Designing a nanobody against Lacal_2735

The target is a Lacal_2735 family protein from Nonlabens dokdonensis: MLTMQKNPDTFHTDLTQLERLEKRYCSLMKQSFEAALKDRDYSDALNDKALEIKEDIDLIRSKICSD

The starting nanobody, numbered sequentially along its chain: QVQLQESGGGLVQAGGSLRLSCAASGGAVSELTMAWFRQAPGKAREFAAGINSYDGSTDYEDSVKGRFTISRDNAKNTMYLQMNSLKPEDTAVYYCAAIYSELKRPLSPEGRYKYWGKGTQVTVSS

Co-folded model of the target and the binder:
């Protein structure tokens, strides 16, 4: 049937998690950018953290989009 | 960059206890999903215990469940592994590992983790 990727409760939870992680990622990238000229090591640490959160995002997008 | 340093390994008699420490720097243990892996002589490195960053939930390999307890102390920025009722088969080099993650995922895959300590030897004599 055309709509059944996951049961509705799991899909809703995954979508909520995706939205949270995307906001977290954007916040980390913004903080990294703002720190870049003031404290390069801190900026780089924020960027590394953001990239690792991006892996979480990619995973949950893959789950949502799986048949 | 996140750096991890294990300590607390040593020689202990079977039935004894030992507490391993993993001190972190360059990152807060409260934000890191962390785990202990161990490698016995001639064997592949295997998962022993892990703790999720976002909710503090834990997981254990079956052979250590009930004997090992993983925990964190955010004030000391240190993760611990309390090992009780030690057996000769627990003899291994123990490594702490970490990654930033805010999603609950299986803790056991070794390839998940980005940051690793150099390991500490635990030897359990019979």
């Amino acid at each position: 049937m055309l709509t059944m990727q996951k049961n509705p409760d799991t899909f809703h939870t995954d979508l909520t998690q995706l939205e949270r992680l995307e906001k977290r990622y954007c916040s980390l990238m913004k903080q990294s950018f703002e720190a870049a000229l003031k404290d390069r090591d801190y900026s780089d640490a924020l960027n590394d953290k953001a990239l690792e959160i991006k892996e979480d995002i990619d995973l949950i997008r893959s789950k949502i989009c799986s048949d | 960059q996140v750096q991890l340093q294990e300590s607390g390994g040593g020689l202990v008699q079977a039935g004894g206890s030992l507490r391993l420490s993993c001190a972190a720097s360059g990152g807060a243990v409260s934000e890191l999903t962390m785990a202990w892996f161990r490698q016995a002589p001639g064997k592949a490195r295997e998962f022993a215990a892990g703790i999720n960053s976002y909710d503090g939930s834990t997981d254990y390999e079956d052979s250590v469940k009930g004997r090992f307890t993983i925990s964190r102390d955010n004030a000391k920025n240190t993760m611990y592994l309390q090992m009780n009722s030690l057996k000769p088969e627990d003899t291994a080099v123990y490594y702490c590992a970490a990654i930033y993650s805010e999603l609950k995922r299986p803790l056991s895959p070794e390839g998940r983790y980005k940051y690793w300590g150099k390991g500490t030897q635990v030897t359990v004599s019979s």

All structures and outcomes here are computed predictions, not measurements.

Problem: What is the predicted effect of arginine in place of the binder's Lys114, in CDR3?

Solution: Neutral. Lysine forms a salt bridge with the target's Glu55, while arginine pairs with and rests against Glu52. One acidic partner replaces another, and the parent sequence stays.

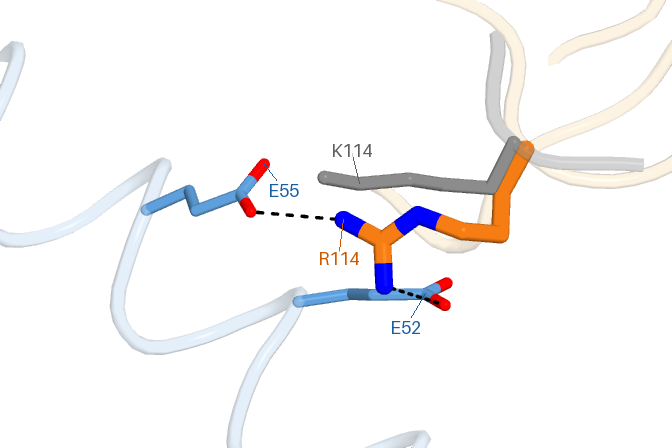
Arginine in place of Lys114 near Glu52 and Glu55, with the old side chain gray, the new one orange and target residues blue. Each close-up shows one of several predicted models, with close polar atoms joined by dashes; the discussion ignores those that don't recur across predictions.

Problem: In what direction, if any, do glutamine in place of Glu102 and histidine in place of Leu103, both in CDR3, move predicted binding?

Solution: Downward. Glu102 forms salt bridges with the target's Arg20 and Arg24, and Leu103 nestles against Gln17, Leu21, Asp56 and Ile60. The variant has no reliable placement. Lost charge or lost hydrophobic contact could be responsible.

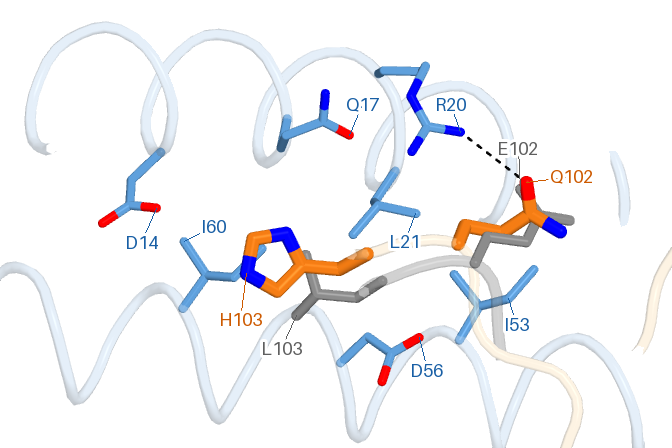
Glutamine at 102 and histidine at 103, with target Arg20, Leu21, Asp56 and Ile60.

Problem: What is the modelled binding outcome of arginine in place of Glu31, in CDR1?

Solution: A reduction. Glu31 pairs with the target's Lys49. Reversing its charge probably turns attraction into repulsion, and the complex becomes uncertain.

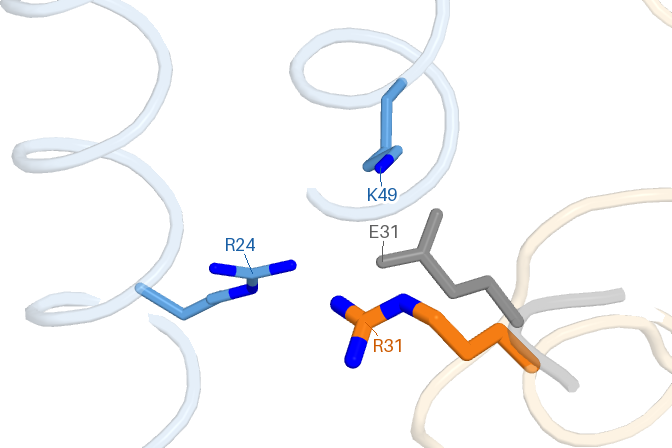
Arginine in place of Glu31, with target Arg24 and Lys49.

Problem: Is predicted binding improved by serine in place of Glu102?

Solution: It appears not; it worsens, and no dependable pose emerges. Short, uncharged serine cannot reproduce the salt bridges to the target's Arg20 and Arg24, and offers less to pack against Ile53.

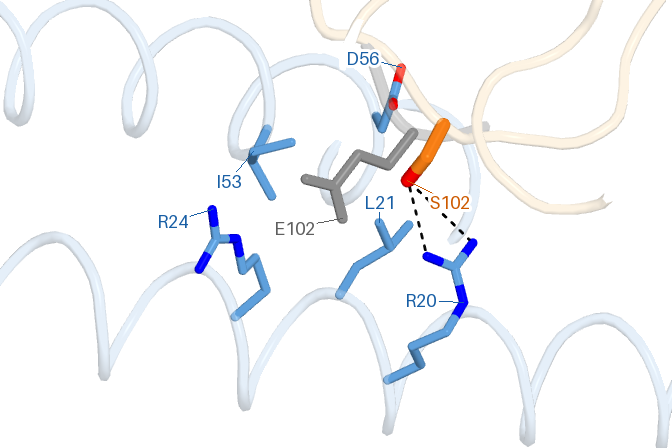
Serine in place of Glu102, with target Arg20, Arg24 and Ile53.

Problem: Is asparagine in place of Ser101, in CDR3, expected to improve, impair or maintain binding?

Solution: It likely impairs it. Serine hydrogen-bonds to the target's Asp56. Asparagine can also donate hydrogen bonds, yet the pose becomes unreliable, suggesting that size or geometry matters here.

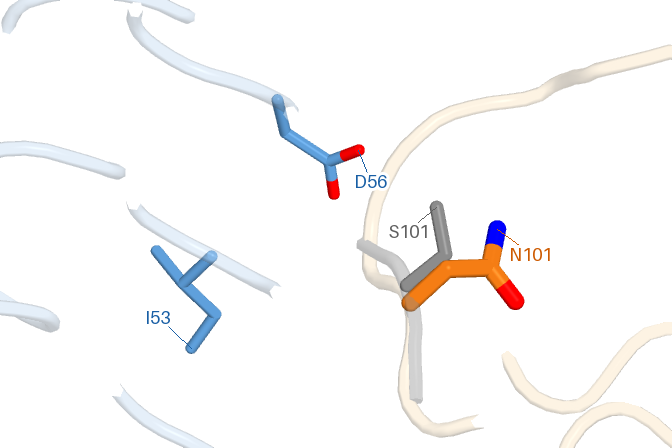
Asparagine in place of Ser101, with target Ile53 and Asp56.

Problem: What is the predicted effect of arginine in place of Ser101?

Solution: Negative. A positive charge might seem to suit the target's Asp56, but the model finds no convincing arrangement. Arginine may be too bulky for the space serine occupies.

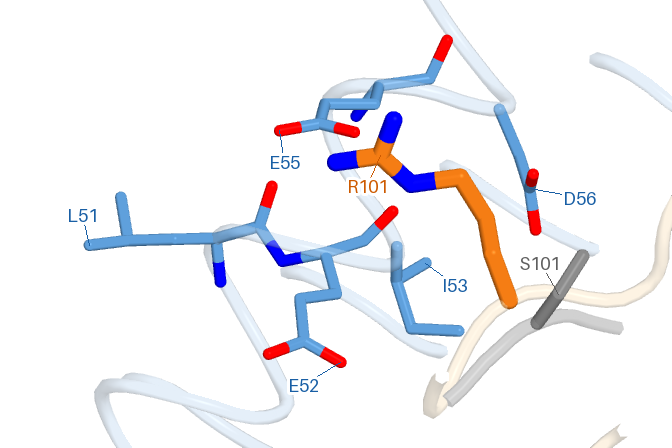
Arginine in place of Ser101, overlaid on the parent pose near target Glu52, Glu55 and Asp56.

Problem: Which way, if any, does methionine in place of Lys114 move predicted binding?

Solution: Downward, with the placement left uncertain. Methionine has similar length but cannot form the salt bridge to the target's Glu55. Since arginine is tolerated, charge seems to be what counts.

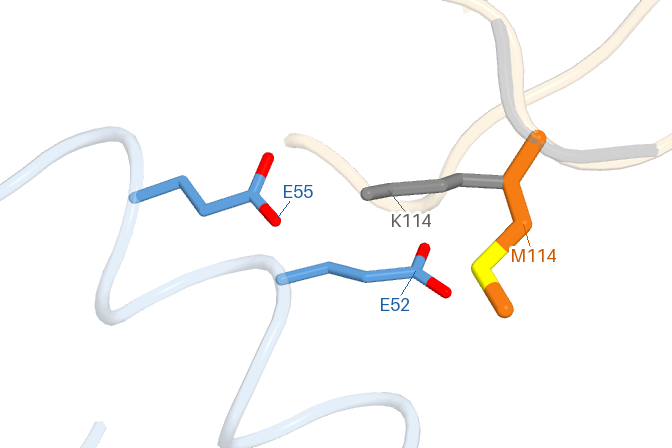
Methionine in place of Lys114, overlaid on the parent pose near target Glu52 and Glu55.

Problem: What is the modelled binding outcome of tyrosine in place of Asn52, in the binder's CDR2?

Solution: No meaningful shift. Neither side chain makes lasting contact with the target, and the parent sequence is retained.

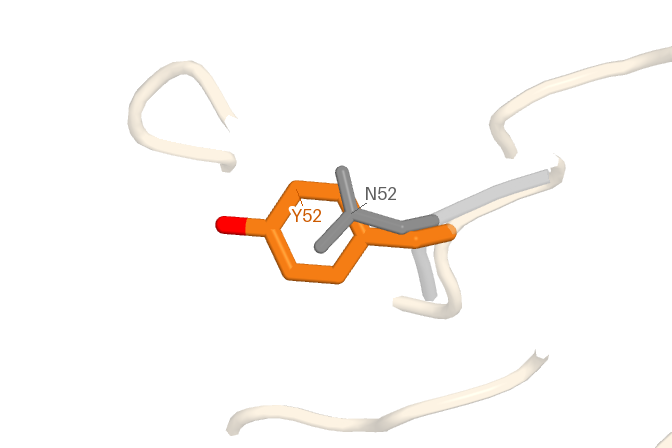
Tyrosine in place of Asn52, with no target residue close enough to draw.

Problem: Is predicted binding improved by lysine in place of Leu103?

Solution: It appears not; it worsens, and the pose is unresolved. Leucine covers the target's Leu21 and Ile60, a hydrophobic patch where burying a charge is probably costly.

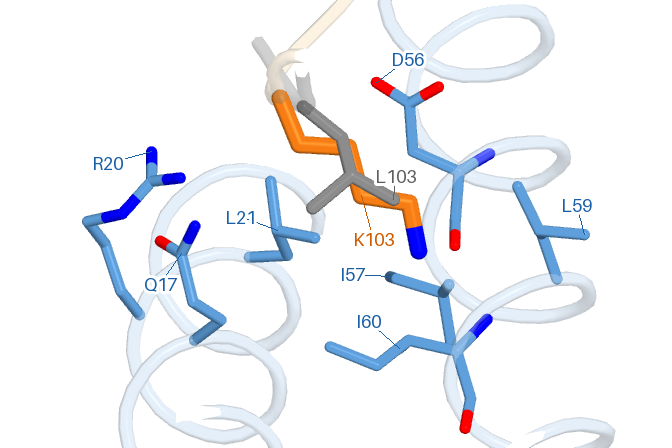
Lysine in place of Leu103, overlaid on the parent pose near target Leu21, Asp56 and Ile60.

Problem: Is tyrosine in place of Leu103 expected to improve, impair or maintain binding?

Solution: It likely improves it. Tyrosine keeps leucine's contacts with the target's Gln17, Leu21, Asp56 and Ile60, adds Leu59 and hydrogen-bonds to Asp14. A broad ring with a polar tip seems to suit this hydrophobic patch and its charged rim. The variant becomes the parent sequence.

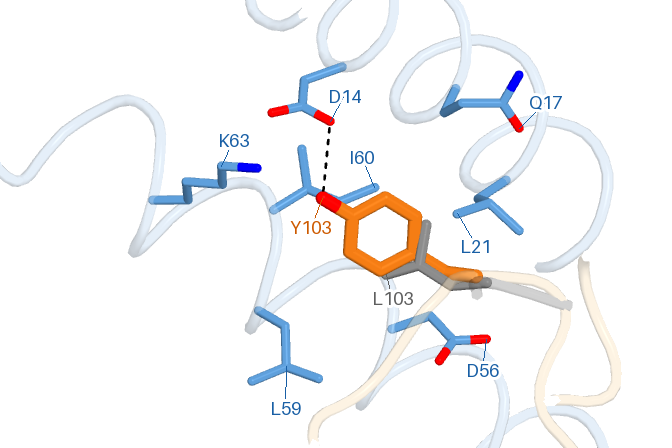
Tyrosine in place of Leu103, with target Asp14, Leu21, Leu59 and Ile60.

Problem: What is the predicted effect of histidine in place of Ser101 together with valine in place of Glu102?

Solution: Strongly negative, with no trustworthy pose. Histidine may crowd the site where serine bonds to the target's Asp56, and valine cannot pair with Arg20 or Arg24. Their separate shares are unknown.

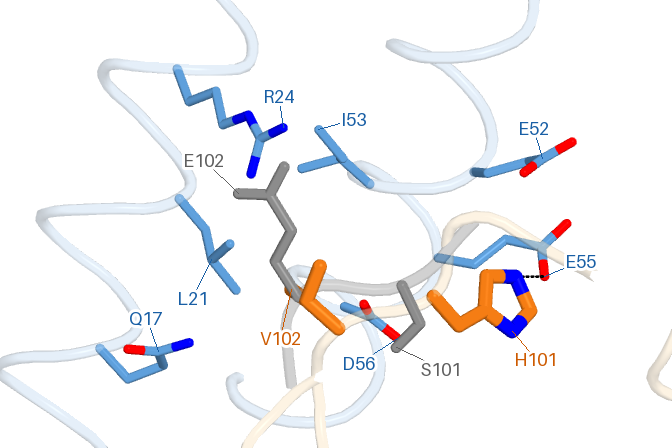
Histidine at 101 and valine at 102, with target Arg24, Ile53 and Asp56.

Problem: In what direction, if any, do tyrosine in place of Arg105 and arginine in place of Lys114, both in CDR3, move predicted binding?

Solution: Sharply downward. Arg105 bridges to the target's Glu55 and Asp56, whereas tyrosine only grazes Asp56. Position 114 switches from Glu52, its partner in this parent, to Glu55. Arginine there was neutral earlier, so suspicion falls on tyrosine, though it is not tested alone.

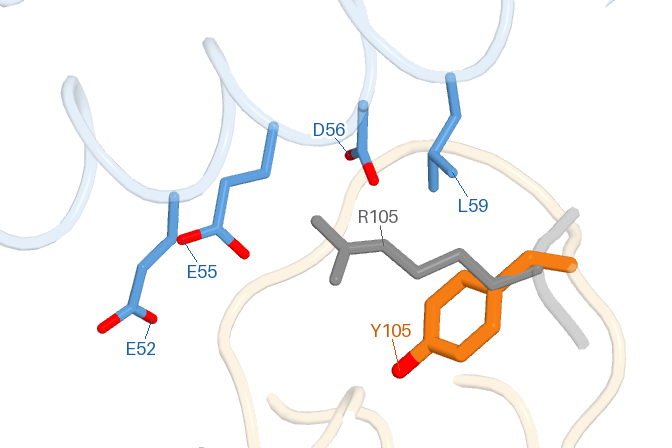
Tyrosine in place of Arg105, with target Glu55, Asp56 and Leu59.

Problem: What is the modelled binding outcome of valine in place of Ile99 and asparagine in place of Arg112, both in CDR3?

Solution: An improvement, and both mutations enter the parent sequence. Valine rests against the target's Glu52 as isoleucine does. Arg112, initially paired with Asp56, by now only brushes Leu59, and asparagine makes no stable contact. The binder's Tyr103 also loses its packing against Leu21. These contacts do not explain the gain, and neither mutation can be credited alone.

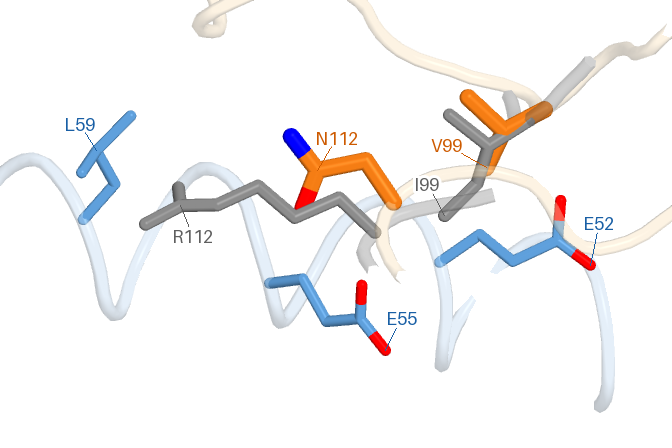
Valine at 99 and asparagine at 112, with target Glu52, Glu55 and Leu59.

Problem: Is predicted binding improved by histidine in place of Tyr115, in CDR3?

Solution: It appears so, and histidine is carried forward. Both rings lie against the target's Glu52 and hydrogen-bond to it. The smaller ring may fit better, but the contacts reveal no clear cause.

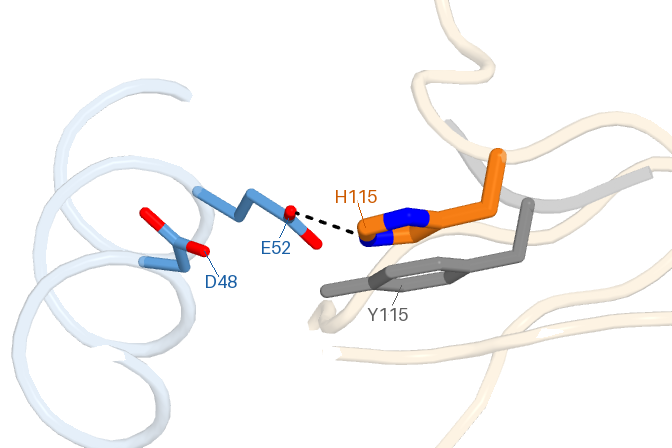
Histidine in place of Tyr115, with target Asp48 and Glu52.

Problem: Is aspartate in place of both Ser101 and Glu102 expected to improve, impair or maintain binding?

Solution: It likely impairs it severely, and the model cannot settle on a pose. At 101, a negative charge would face the target's Asp56. At 102, the shorter acid may struggle to reach Arg20 and Arg24. Either could contribute.

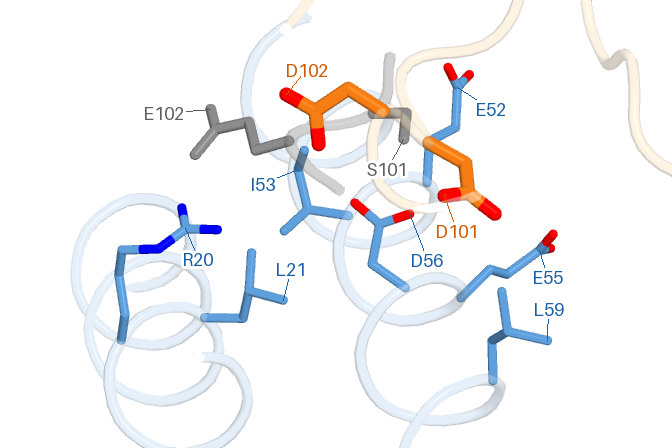
Aspartate at 101 and 102, overlaid on the parent pose near target Arg20, Glu55 and Asp56.

Problem: What is the predicted effect of histidine in place of Arg105?

Solution: Neutral, although the pose shifts. Arginine's salt bridges to the target's Glu55 and Asp56 and its bond to the Glu52 backbone give way to histidine packing against Gln5 and bonding to its backbone. Elsewhere, the binder's Glu31 gains a salt bridge to Arg24, while its Tyr54 loses a hydrogen bond to Gln17. Gains may offset losses, and the parent sequence stays.

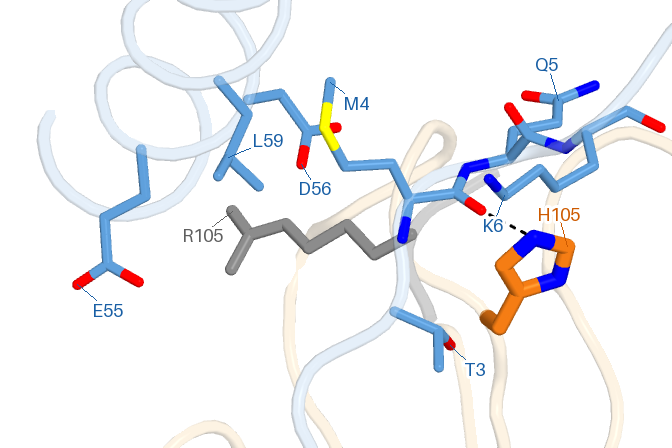
Histidine in place of Arg105, with target Gln5, Glu55 and Asp56.

Problem: Which way, if any, do glycine in place of Tyr103 and glutamine in place of Arg105 move predicted binding?

Solution: Steeply downward, leaving no credible pose. Glycine removes the ring that covers the target's Leu21, Leu59 and Ile60 and, in this parent, hydrogen-bonds to Asp14 and Lys63. Glutamine removes the charge facing Glu55 and Asp56. The two effects cannot be separated.

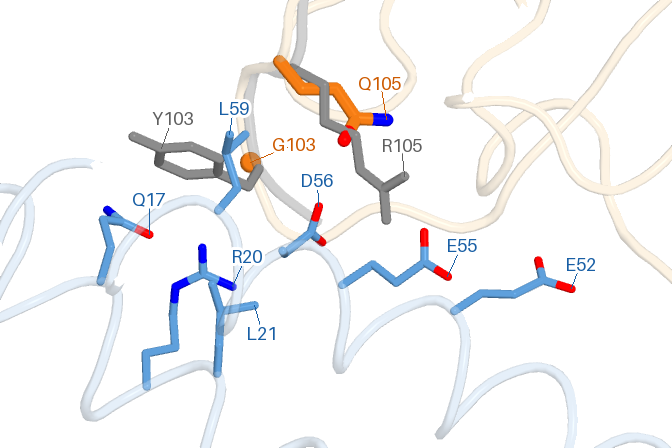
Glycine at 103 and glutamine at 105, overlaid on the parent pose near target Leu21, Glu55, Asp56 and Leu59.

The best design carries Val99, Tyr103, Asn112 and His115. It has a confidently modelled interface and is predicted to bind far better than the start: QVQLQESGGGLVQAGGSLRLSCAASGGAVSELTMAWFRQAPGKAREFAAGINSYDGSTDYEDSVKGRFTISRDNAKNTMYLQMNSLKPEDTAVYYCAAVYSEYKRPLSPEGNYKHWGKGTQVTVSS

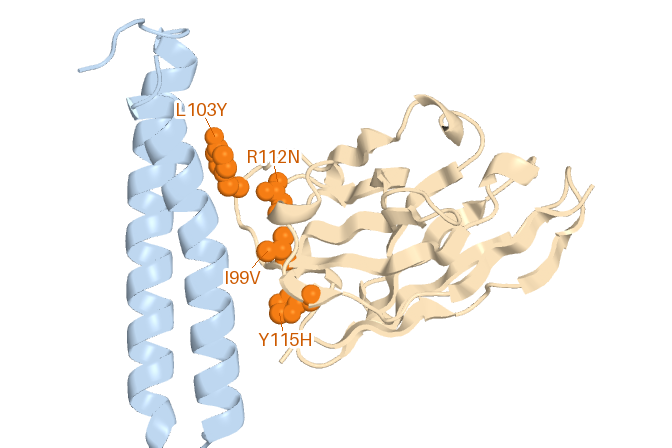
The final complex, with the target pale blue, the binder pale orange and mutated side chains as orange spheres.

The predictions favor a CDR3 that matches the charges on this helical surface and covers its hydrophobic patch. At the core, they favor small Ser101 bonding to the target's Asp56, Glu102 reaching Arg20 and Arg24, and Tyr103 spanning Leu21, Leu59 and Ile60 while bonding to Asp14 and Lys63.

Around that core, they favor an acid at binder position 31 for the target's Lys49 and a positive charge at 114 for Glu52 or Glu55. Arg105 suits Glu55 and Asp56, although histidine does about as well in a shifted pose. The binder's Val99, Tyr100 and His115 gather around Glu52, with histidine preferred to tyrosine at 115. Valine at 99 and asparagine at 112 are supported only as a pair.

The predictions argue against enlarging Ser101, replacing Glu102, putting lysine at 103, reversing the charge at 31 or removing it at 114.